# Shaping a nanobody against adenylate kinase

The target, bacterial adenylate kinase: MNLILFGPPGVGKGTQATRLKERFNLLHLSTGEALRQEVKNQTPLGLKAKAAMDKGELVSDDIVVGIVVNAIGNLSDKAGVMLDGFPRNIPQAERLDKMMSENGIHIDHVVSLEADREIILKRLSGRRFCDHCGKDYNIYFSPPKVKGECDHCDGGRLVLRADDNEKVHLDRLNVYERQTEPLKQYYANQGLLRPINGMAAVEEVFSEISKIIG

The starting nanobody: QVQLQESGGGLVQAGGSLRLSCAASGRTSSIKAMGWFRQAPGKEREFVATVIWSGGTAVYADFVKGRFTLSRDNAKNMVYLQMNSLKPEDTAVYYCGAGDIPYPNNNEGNYDYWGQGTQVTVSS

Modelled complex:
């Protein structure tokens, strides 16, 4: 069983991926790791990728897709693969479909963790923590009883993490939307897209995905 | 998280030069590639140049080859884009991107972190 997993930053995709990998015995495929193994093993595709990198050239979509298909074809004790972060554009998706078909394999489900853009931004930008005890809050969804004050500490103050910048989160959402919306339509047109409410509790999201693929 | 801050943009006459800088801060050990993209008004963001953090030759879009040079200072978590022989067509907002993909690529979706951009305007 071969899956693609989509989800915007902040939806909890990583948590779901870890649980699905363990429950269904899937290889969580990283294109970077697969490329490194092909280079290490001096395969034809690994040598082509290394040659391109040495010459200051792009690693072509044909090479990257080929490496992914090789990883799927070399599964020995896994029930399939879960692709996360690949494909990232329509040309890659088309090449993936073609090369998988040539090898007698296919994508079974494209699981898309759906989220409202405004709600995700509030989840990411609303995060606060107590500078004394470290308790987490969200000013929109789990606020303290008194603004700016920890419910558990006498004198604890709620602060932003140093790296929690709203502009950074907005930019990541914008990139995700530009990249992913065409891909969702591409797979929907093939009847493979499985929209899941990503705003539900972690256990509920996992249960809904498991019902679909299970 | 990684934060990126561009600097060095401005107004320059055609044929002139500018040097853009991008400083990375935060959890920089996760960076495998850094690069530059640009976006002119009404156009899609387009690839300019990228380099793999562990080493290797910088990769350039064809329309900037020979004119732009990308360099990096891993100790300072910096990349620089030296832009020479600038043309009015180079006018755009230039964005620094960083990602954890360990191969040169021109797809903006492979870059998870972005700066806010710096304006480059090349006058005739």
């Amino acid at each position: 069983m071969n899956l693609i997993l989509f989800g915007p930053p902040g939806v909890g995709k990583g948590t779901q991926a870890t649980r699905l990998k363990e429950r269904f015995n899937l290889l969580h495929l990283s294109t970077g790791e697969a490329l490194r193994q092909e280079v290490k093993n001096q395969t034809p595709l690994g040598l082509k990728a290394k040659a391109a990198m040495d010459k200051g050239e792009l690693v072509s979509d044909d090479i990257v897709v080929g490496i992914v298909v090789n990883a799927i074809g070399n599964l020995s004790d896994k029930a399939g693969v879960m692709l996360d972060g690949f494909p990232r554009n329509i040309p890659q998706a088309e090449r993936l479909d073609k090369m998988m078909s040539e090898n007698g394999i296919h994508i079974d489900h494209v699981v898309s963790l759906e989220a409202d853009r405004e709600i995700i931004l509030k989840r990411l930008s609303g995060r606060r923590f107590c500078d004394h005890c470290g308790k987490d809050y969200n000013i929109y969804f789990s606020p303290p009883k008194v603004k700016g004050e920890c419910d558990h500490c006498d004198g604890g103050r709620l602060v932003l993490r140093a790296d929690d910048n709203e502009k950074v989160h907005l930019d990541r959402l914008n990139v995700y939307e530009r990249q992913t919306e065409p891909l969702k339509q591409y797979y929907a047109n093939q009847g493979l897209l499985r929209p899941i409410n990503g705003m539900a509790a972690v256990e509920e999201v996992f249960s809904e995905i498991s019902k679909i693929i299970g | 998280q990684v934060q990126l801050q561009e600097s060095g943009g401005g107004l320059v006459q055609a044929g002139g030069s500018l040097r853009l800088s991008c400083a990375a801060s935060g959890r920089t050990s996760s960076i495998k590639a850094m690069g530059w993209f640009r976006q002119a008004p009404g156009k899609e963001r387009e690839f300019v140049a990228t380099v793999i953090w562990s080493g290797g030759t910088a990769v350039y879009a064809d329309f900037v080859k020979g004119r732009f040079t990308l360099s990096r200072d891993n100790a300072k978590n910096m990349v620089y884009l030296q832009m020479n022989s600038l043309k009015p067509e180079d006018t755009a907002v230039y964005y620094c991107g960083a990602g954890d993909i360990p191969y040169p690529n021109n797809n903006e979706g492979n870059y998870d972190y972005w700066g806010q951009g710096t304006q480059v305007t090349v006058s005739s």

At the outset, the nanobody's CDR2 and CDR3 loops meet the target's Gly56–Val59 loop. CDR3 also reaches hydrophobic target residues Leu35, Met53 and Val64, and charged Arg88 and Arg172. Numbering is sequential along each chain, with no antibody scheme, and residues are the binder's unless marked as the target's.

All structures and effects here are computed predictions; binding has not been measured. Each variant is made from, and compared with, the best so far, called the working design.

## CDR1 and CDR2

Q: What does K32L/S54K do?

A: It is predicted to impair binding. Neither Lys32 in CDR1 nor Ser54 in CDR2 has a steady target contact, yet the variant cannot be placed reliably. The contacts do not explain why.

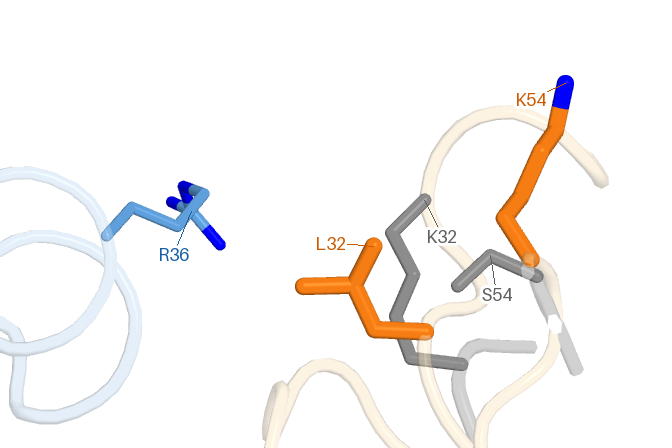
K32L/S54K is shown with target Arg36, with old side chains gray, new ones orange and target residues blue. Only one of the repeated predictions is pictured each time, with dashes for its possible hydrogen bonds; the text follows the consensus of the predictions, so the two can differ.

## CDR3 between the hydrophobic patch and target Arg88

Q: How does N105T/D112I fare?

A: It scores above the starting design and becomes the working design. Thr105 grazes target Leu58, as asparagine does. Asp112 brushes target Arg88 and Arg172, while Ile112 brushes only Arg172. Such faint contacts leave the gain unexplained, and neither substitution can be credited alone.

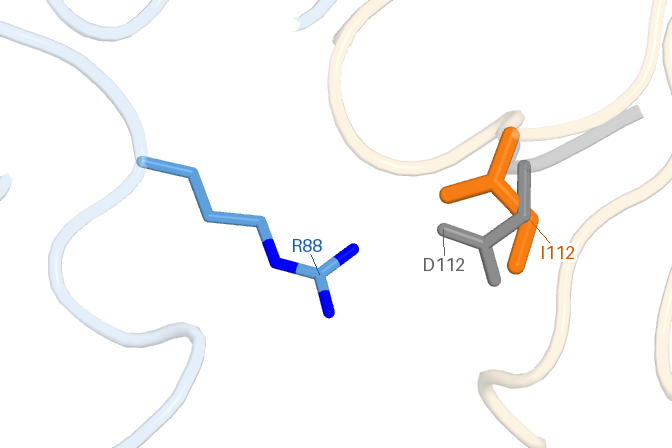
D112I is shown with target Arg88.

Q: What follows from I101D/P104V?

A: The predicted effect is strongly negative. Ile101 has no steady partner, but Pro104 rests against target Met53, Leu58 and Val59, with a backbone-to-backbone hydrogen bond to that valine. The variant has no dependable pose. Losing proline's rigid ring may unsettle this pairing, though the new charge at 101 could also contribute.

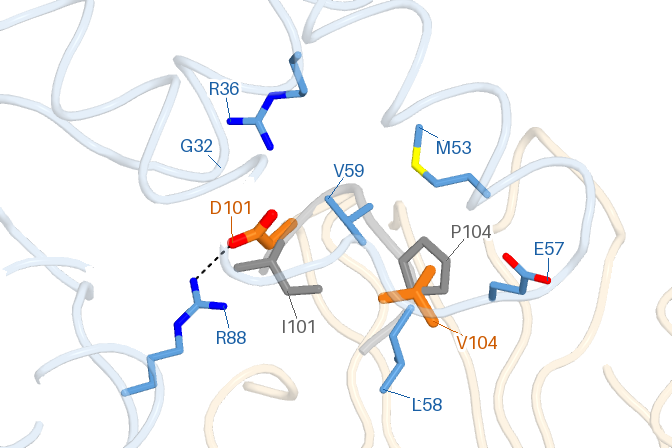
I101D/P104V is shown with target residues including Met53, Leu58, Val59 and Arg88.

Q: What about A58I/D100A/Y103H?

A: It scores far below the working design. Ala58 in CDR2 only skims target Gly56, and Asp100 skims target Arg88, whereas Tyr103 nestles against target Leu35, Val59 and Val64. No convincing complex emerges for the variant. Smaller, more polar histidine plausibly suits that hydrophobic patch poorly, but its effect is not isolated.

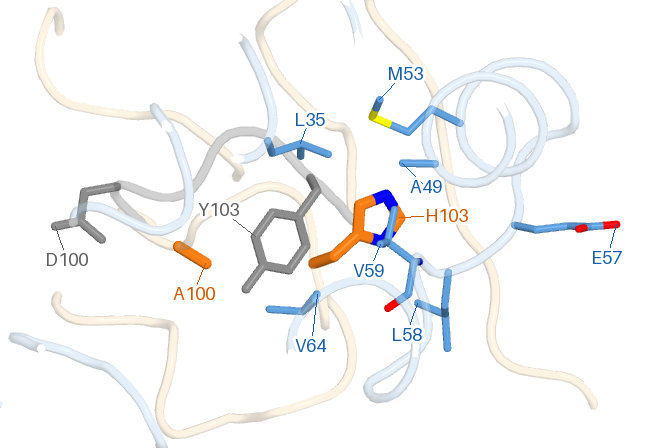
D100A/Y103H is laid onto the earlier pose, with target residues including Leu35, Val59 and Val64.

Q: What is the effect of G109S?

A: It is predicted to improve binding and is carried forward. Gly109 makes only glancing contact with target Arg88, Val175 and Gln179. Ser109 packs against Arg88 and Gln179, hydrogen-bonds to the arginine's backbone, and bonds to the glutamine through its own backbone. Asn107 gains a hydrogen bond to target Asn89, while Asn110 stops packing against target Arg88. A small hydroxyl side chain seems to suit this polar surface.

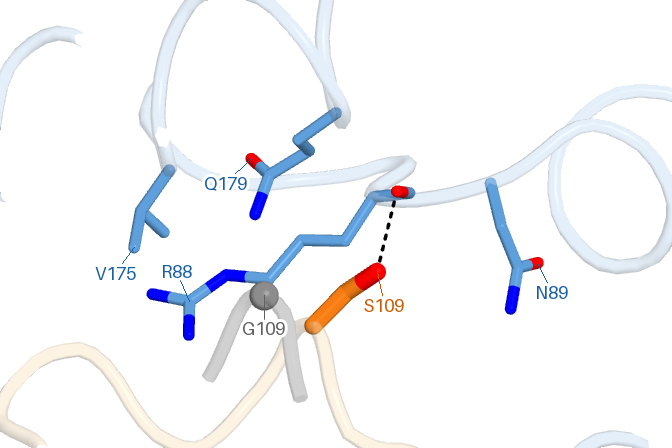
G109S is shown with target Arg88, Asn89, Val175 and Gln179.

## Around target Leu58 and Asn89

Q: How does P104Y/N107Y compare?

A: It is predicted to be very harmful. Pro104 supplies packing against target Met53 and Val59 plus the backbone bond, and Asn107 bonds to target Asn89. With the tyrosines, placement becomes uncertain, perhaps because their bulky rings crowd the site.

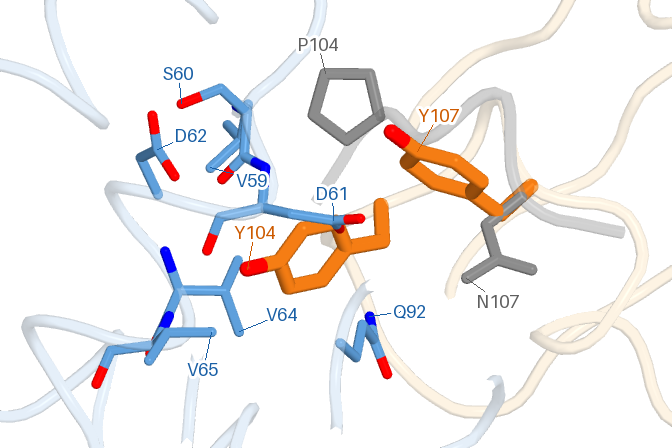
P104Y/N107Y is laid onto the earlier pose, with target residues including Val59, Asp61 and Gln92.

Q: What does V59I in the binder's CDR2 do?

A: The predicted effect is negative. Valine and isoleucine both lie against target Gly56, Glu57 and Leu58, so the contacts offer no explanation. The extra carbon may fit less comfortably.

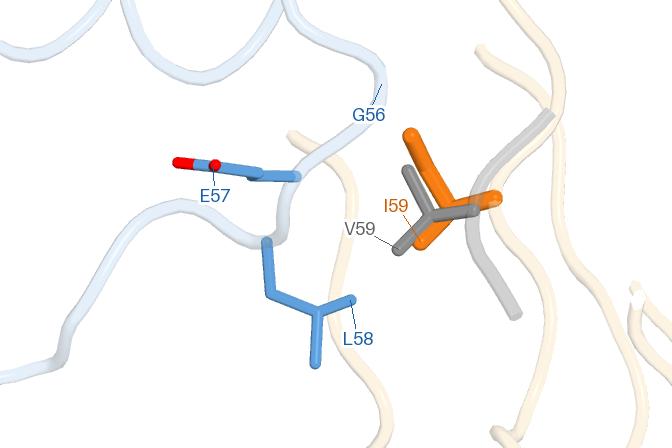
V59I is shown with target Gly56, Glu57 and Leu58.

Q: What comes of N106E/N107E?

A: It is inferior by the score. Position 106 stays against target Leu58, but Glu107 gives up the bond to target Asn89 and sits against target Asp61, suggesting repulsion between negative charges. Ser109 also trades its bond to the target's Arg88 backbone for one to Asn89.

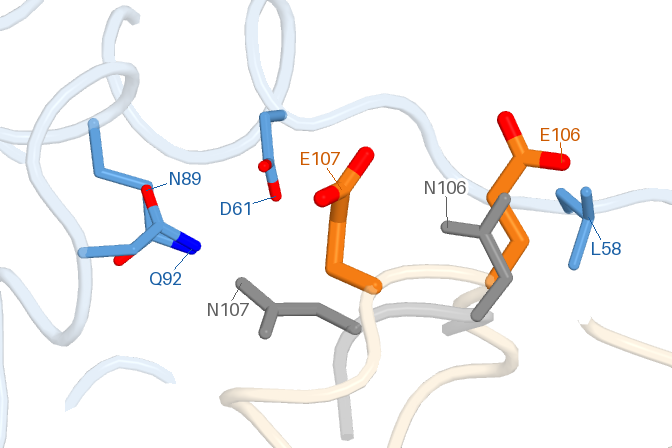
N106E/N107E is shown with target Leu58, Asp61, Asn89 and Gln92.

## The hydrophobic patch around target Met53

Q: How does Y103F/P104K fare?

A: It is predicted to impair binding severely. Tyr103 and Pro104 together cover target Leu35, Met53, Val59 and Val64, and without them no reliable pose appears. Phenylalanine keeps the aromatic ring, so flexible, charged lysine is the likelier cause, although the pair cannot settle that.

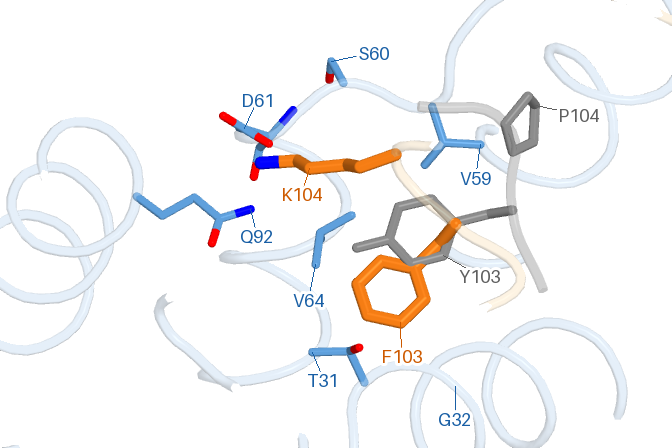
Y103F/P104K is laid onto the earlier pose, with target residues including Val59, Asp61 and Val64.

Q: What about I52L/I101V/N106D?

A: It is superior by the score, and all three substitutions are kept. Leu52 in CDR2 brushes target Met53, where isoleucine has no steady contact. Position 101 still grazes target Thr31 and Arg88, and 106 still meets target Leu58, while Pro104 loses its packing against target Val59. These shifts do not clearly explain the gain or single out a substitution.

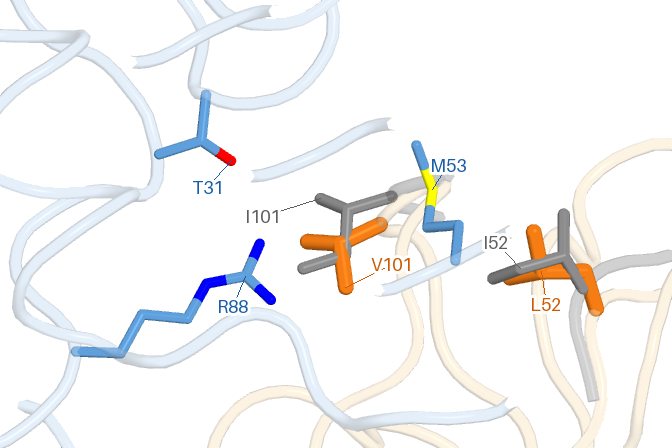
I52L/I101V is shown with target Thr31, Met53 and Arg88.

Q: What does Y103Q/D106E do?

A: It scores far below the working design. Tyr103 contacts target Leu35, Val59 and Val64, and Asp106 contacts target Leu58; the variant cannot be positioned with confidence. Polar glutamine probably cannot replace the ring's broad packing surface, though Glu106 may share the blame.

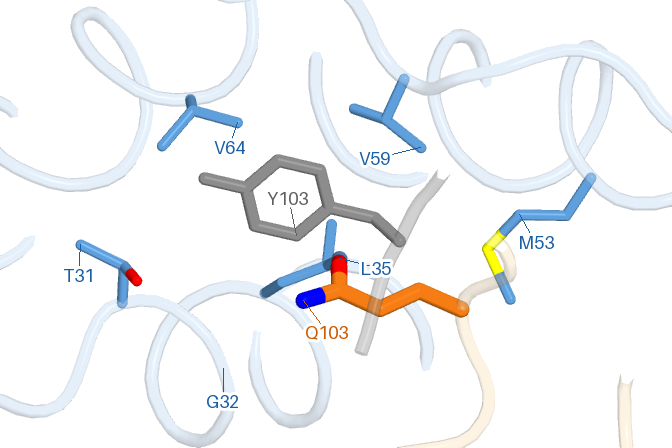
Y103Q is shown with target residues including Leu35, Met53, Val59 and Val64.

## Across the three CDRs

Q: What is the effect of A33I?

A: It is predicted to be harmless, scoring about the same, and is not kept. Neither side chain at this CDR1 position steadily touches the target, which may explain the tolerance.

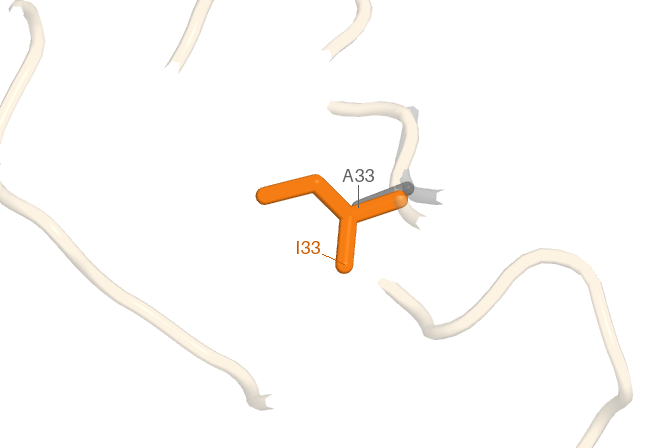
A33I is shown with no target residue close enough to draw.

Q: How does N107Q/S109E compare?

A: It is predicted to be harmful. Gln107 keeps the bond to target Asn89. Glu109 retains serine's contacts with target Arg88 and Gln179 and adds packing against Asn89, while Asn110 gains a hydrogen bond to target Arg88. The contacts do not explain the loss; longer side chains may cost more to hold in place.

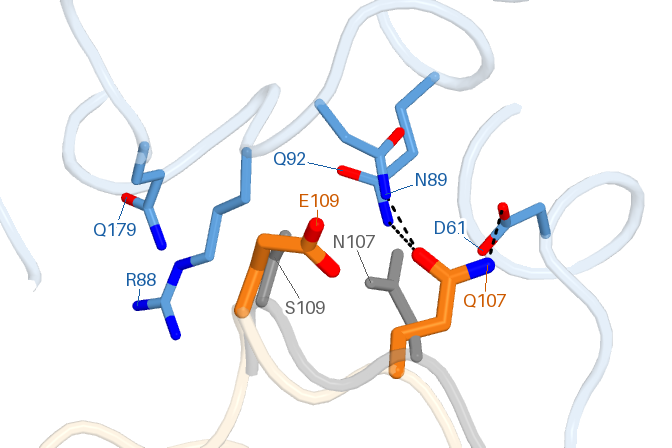
N107Q/S109E is shown with target residues including Arg88, Asn89 and Gln179.

Q: What follows from G55S?

A: The predicted effect is neutral, and glycine stays. Neither residue at this CDR2 position holds a target contact. Thr57 loses its packing against target Gly56, apparently at little cost.

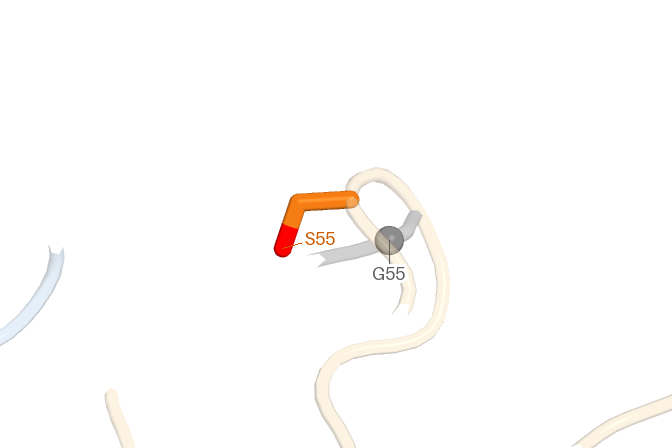
G55S is shown with no target residue near enough to draw.

Q: What does P104A do?

A: It is predicted to impair binding and is dropped. Ala104 keeps the backbone bond to target Val59 and the contact with target Leu58, but loses target Met53. Ser109 also stops packing against target Gln179. This single substitution suggests that proline's ring contributes packing, and perhaps rigidity, beyond the backbone bond.

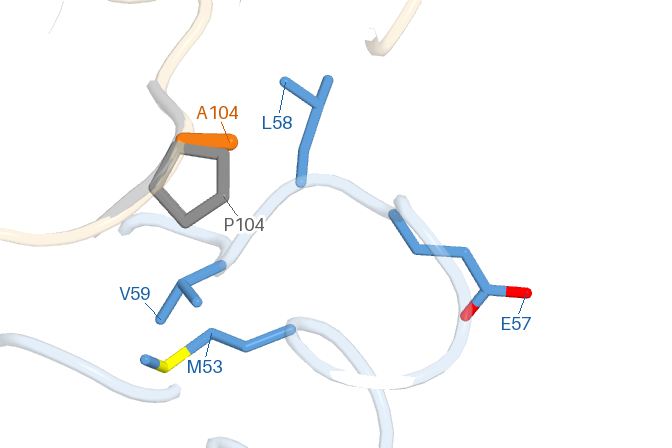
P104A is shown with target Met53, Glu57, Leu58 and Val59.

## The whole interface

The best design carries I52L/I101V/N105T/N106D/G109S/D112I and scores far above the start, with a moderately confident predicted interface.

Its sequence: QVQLQESGGGLVQAGGSLRLSCAASGRTSSIKAMGWFRQAPGKEREFVATVLWSGGTAVYADFVKGRFTLSRDNAKNMVYLQMNSLKPEDTAVYYCGAGDVPYPTDNESNYIYWGQGTQVTVSS

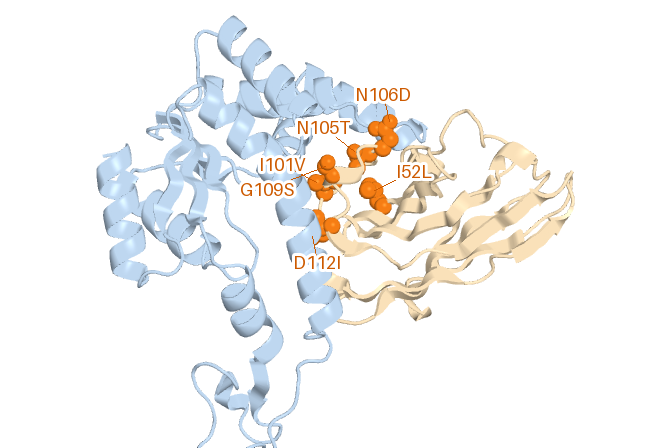
The final complex shows the target in pale blue, the binder in pale orange and the changed side chains as orange spheres.

The predictions favor a CDR3 with aromatic Tyr103 against target Leu35, Val59 and Val64, and compact Pro104 against target Met53 and Leu58, its backbone bonded to target Val59. On the polar side, they favor small Ser109 beside target Arg88 and Gln179, and neutral Asn107 bonded to target Asn89. The final model also pairs Asp100 with target Arg88 in a salt bridge. In CDR2, valine is preferred to isoleucine at 59.

The predictions argue against replacing Pro104. Less directly, since the evidence comes from combined substitutions, they discourage replacing Tyr103, lengthening the side chains at 107 and 109, or placing a negative charge beside target Asp61.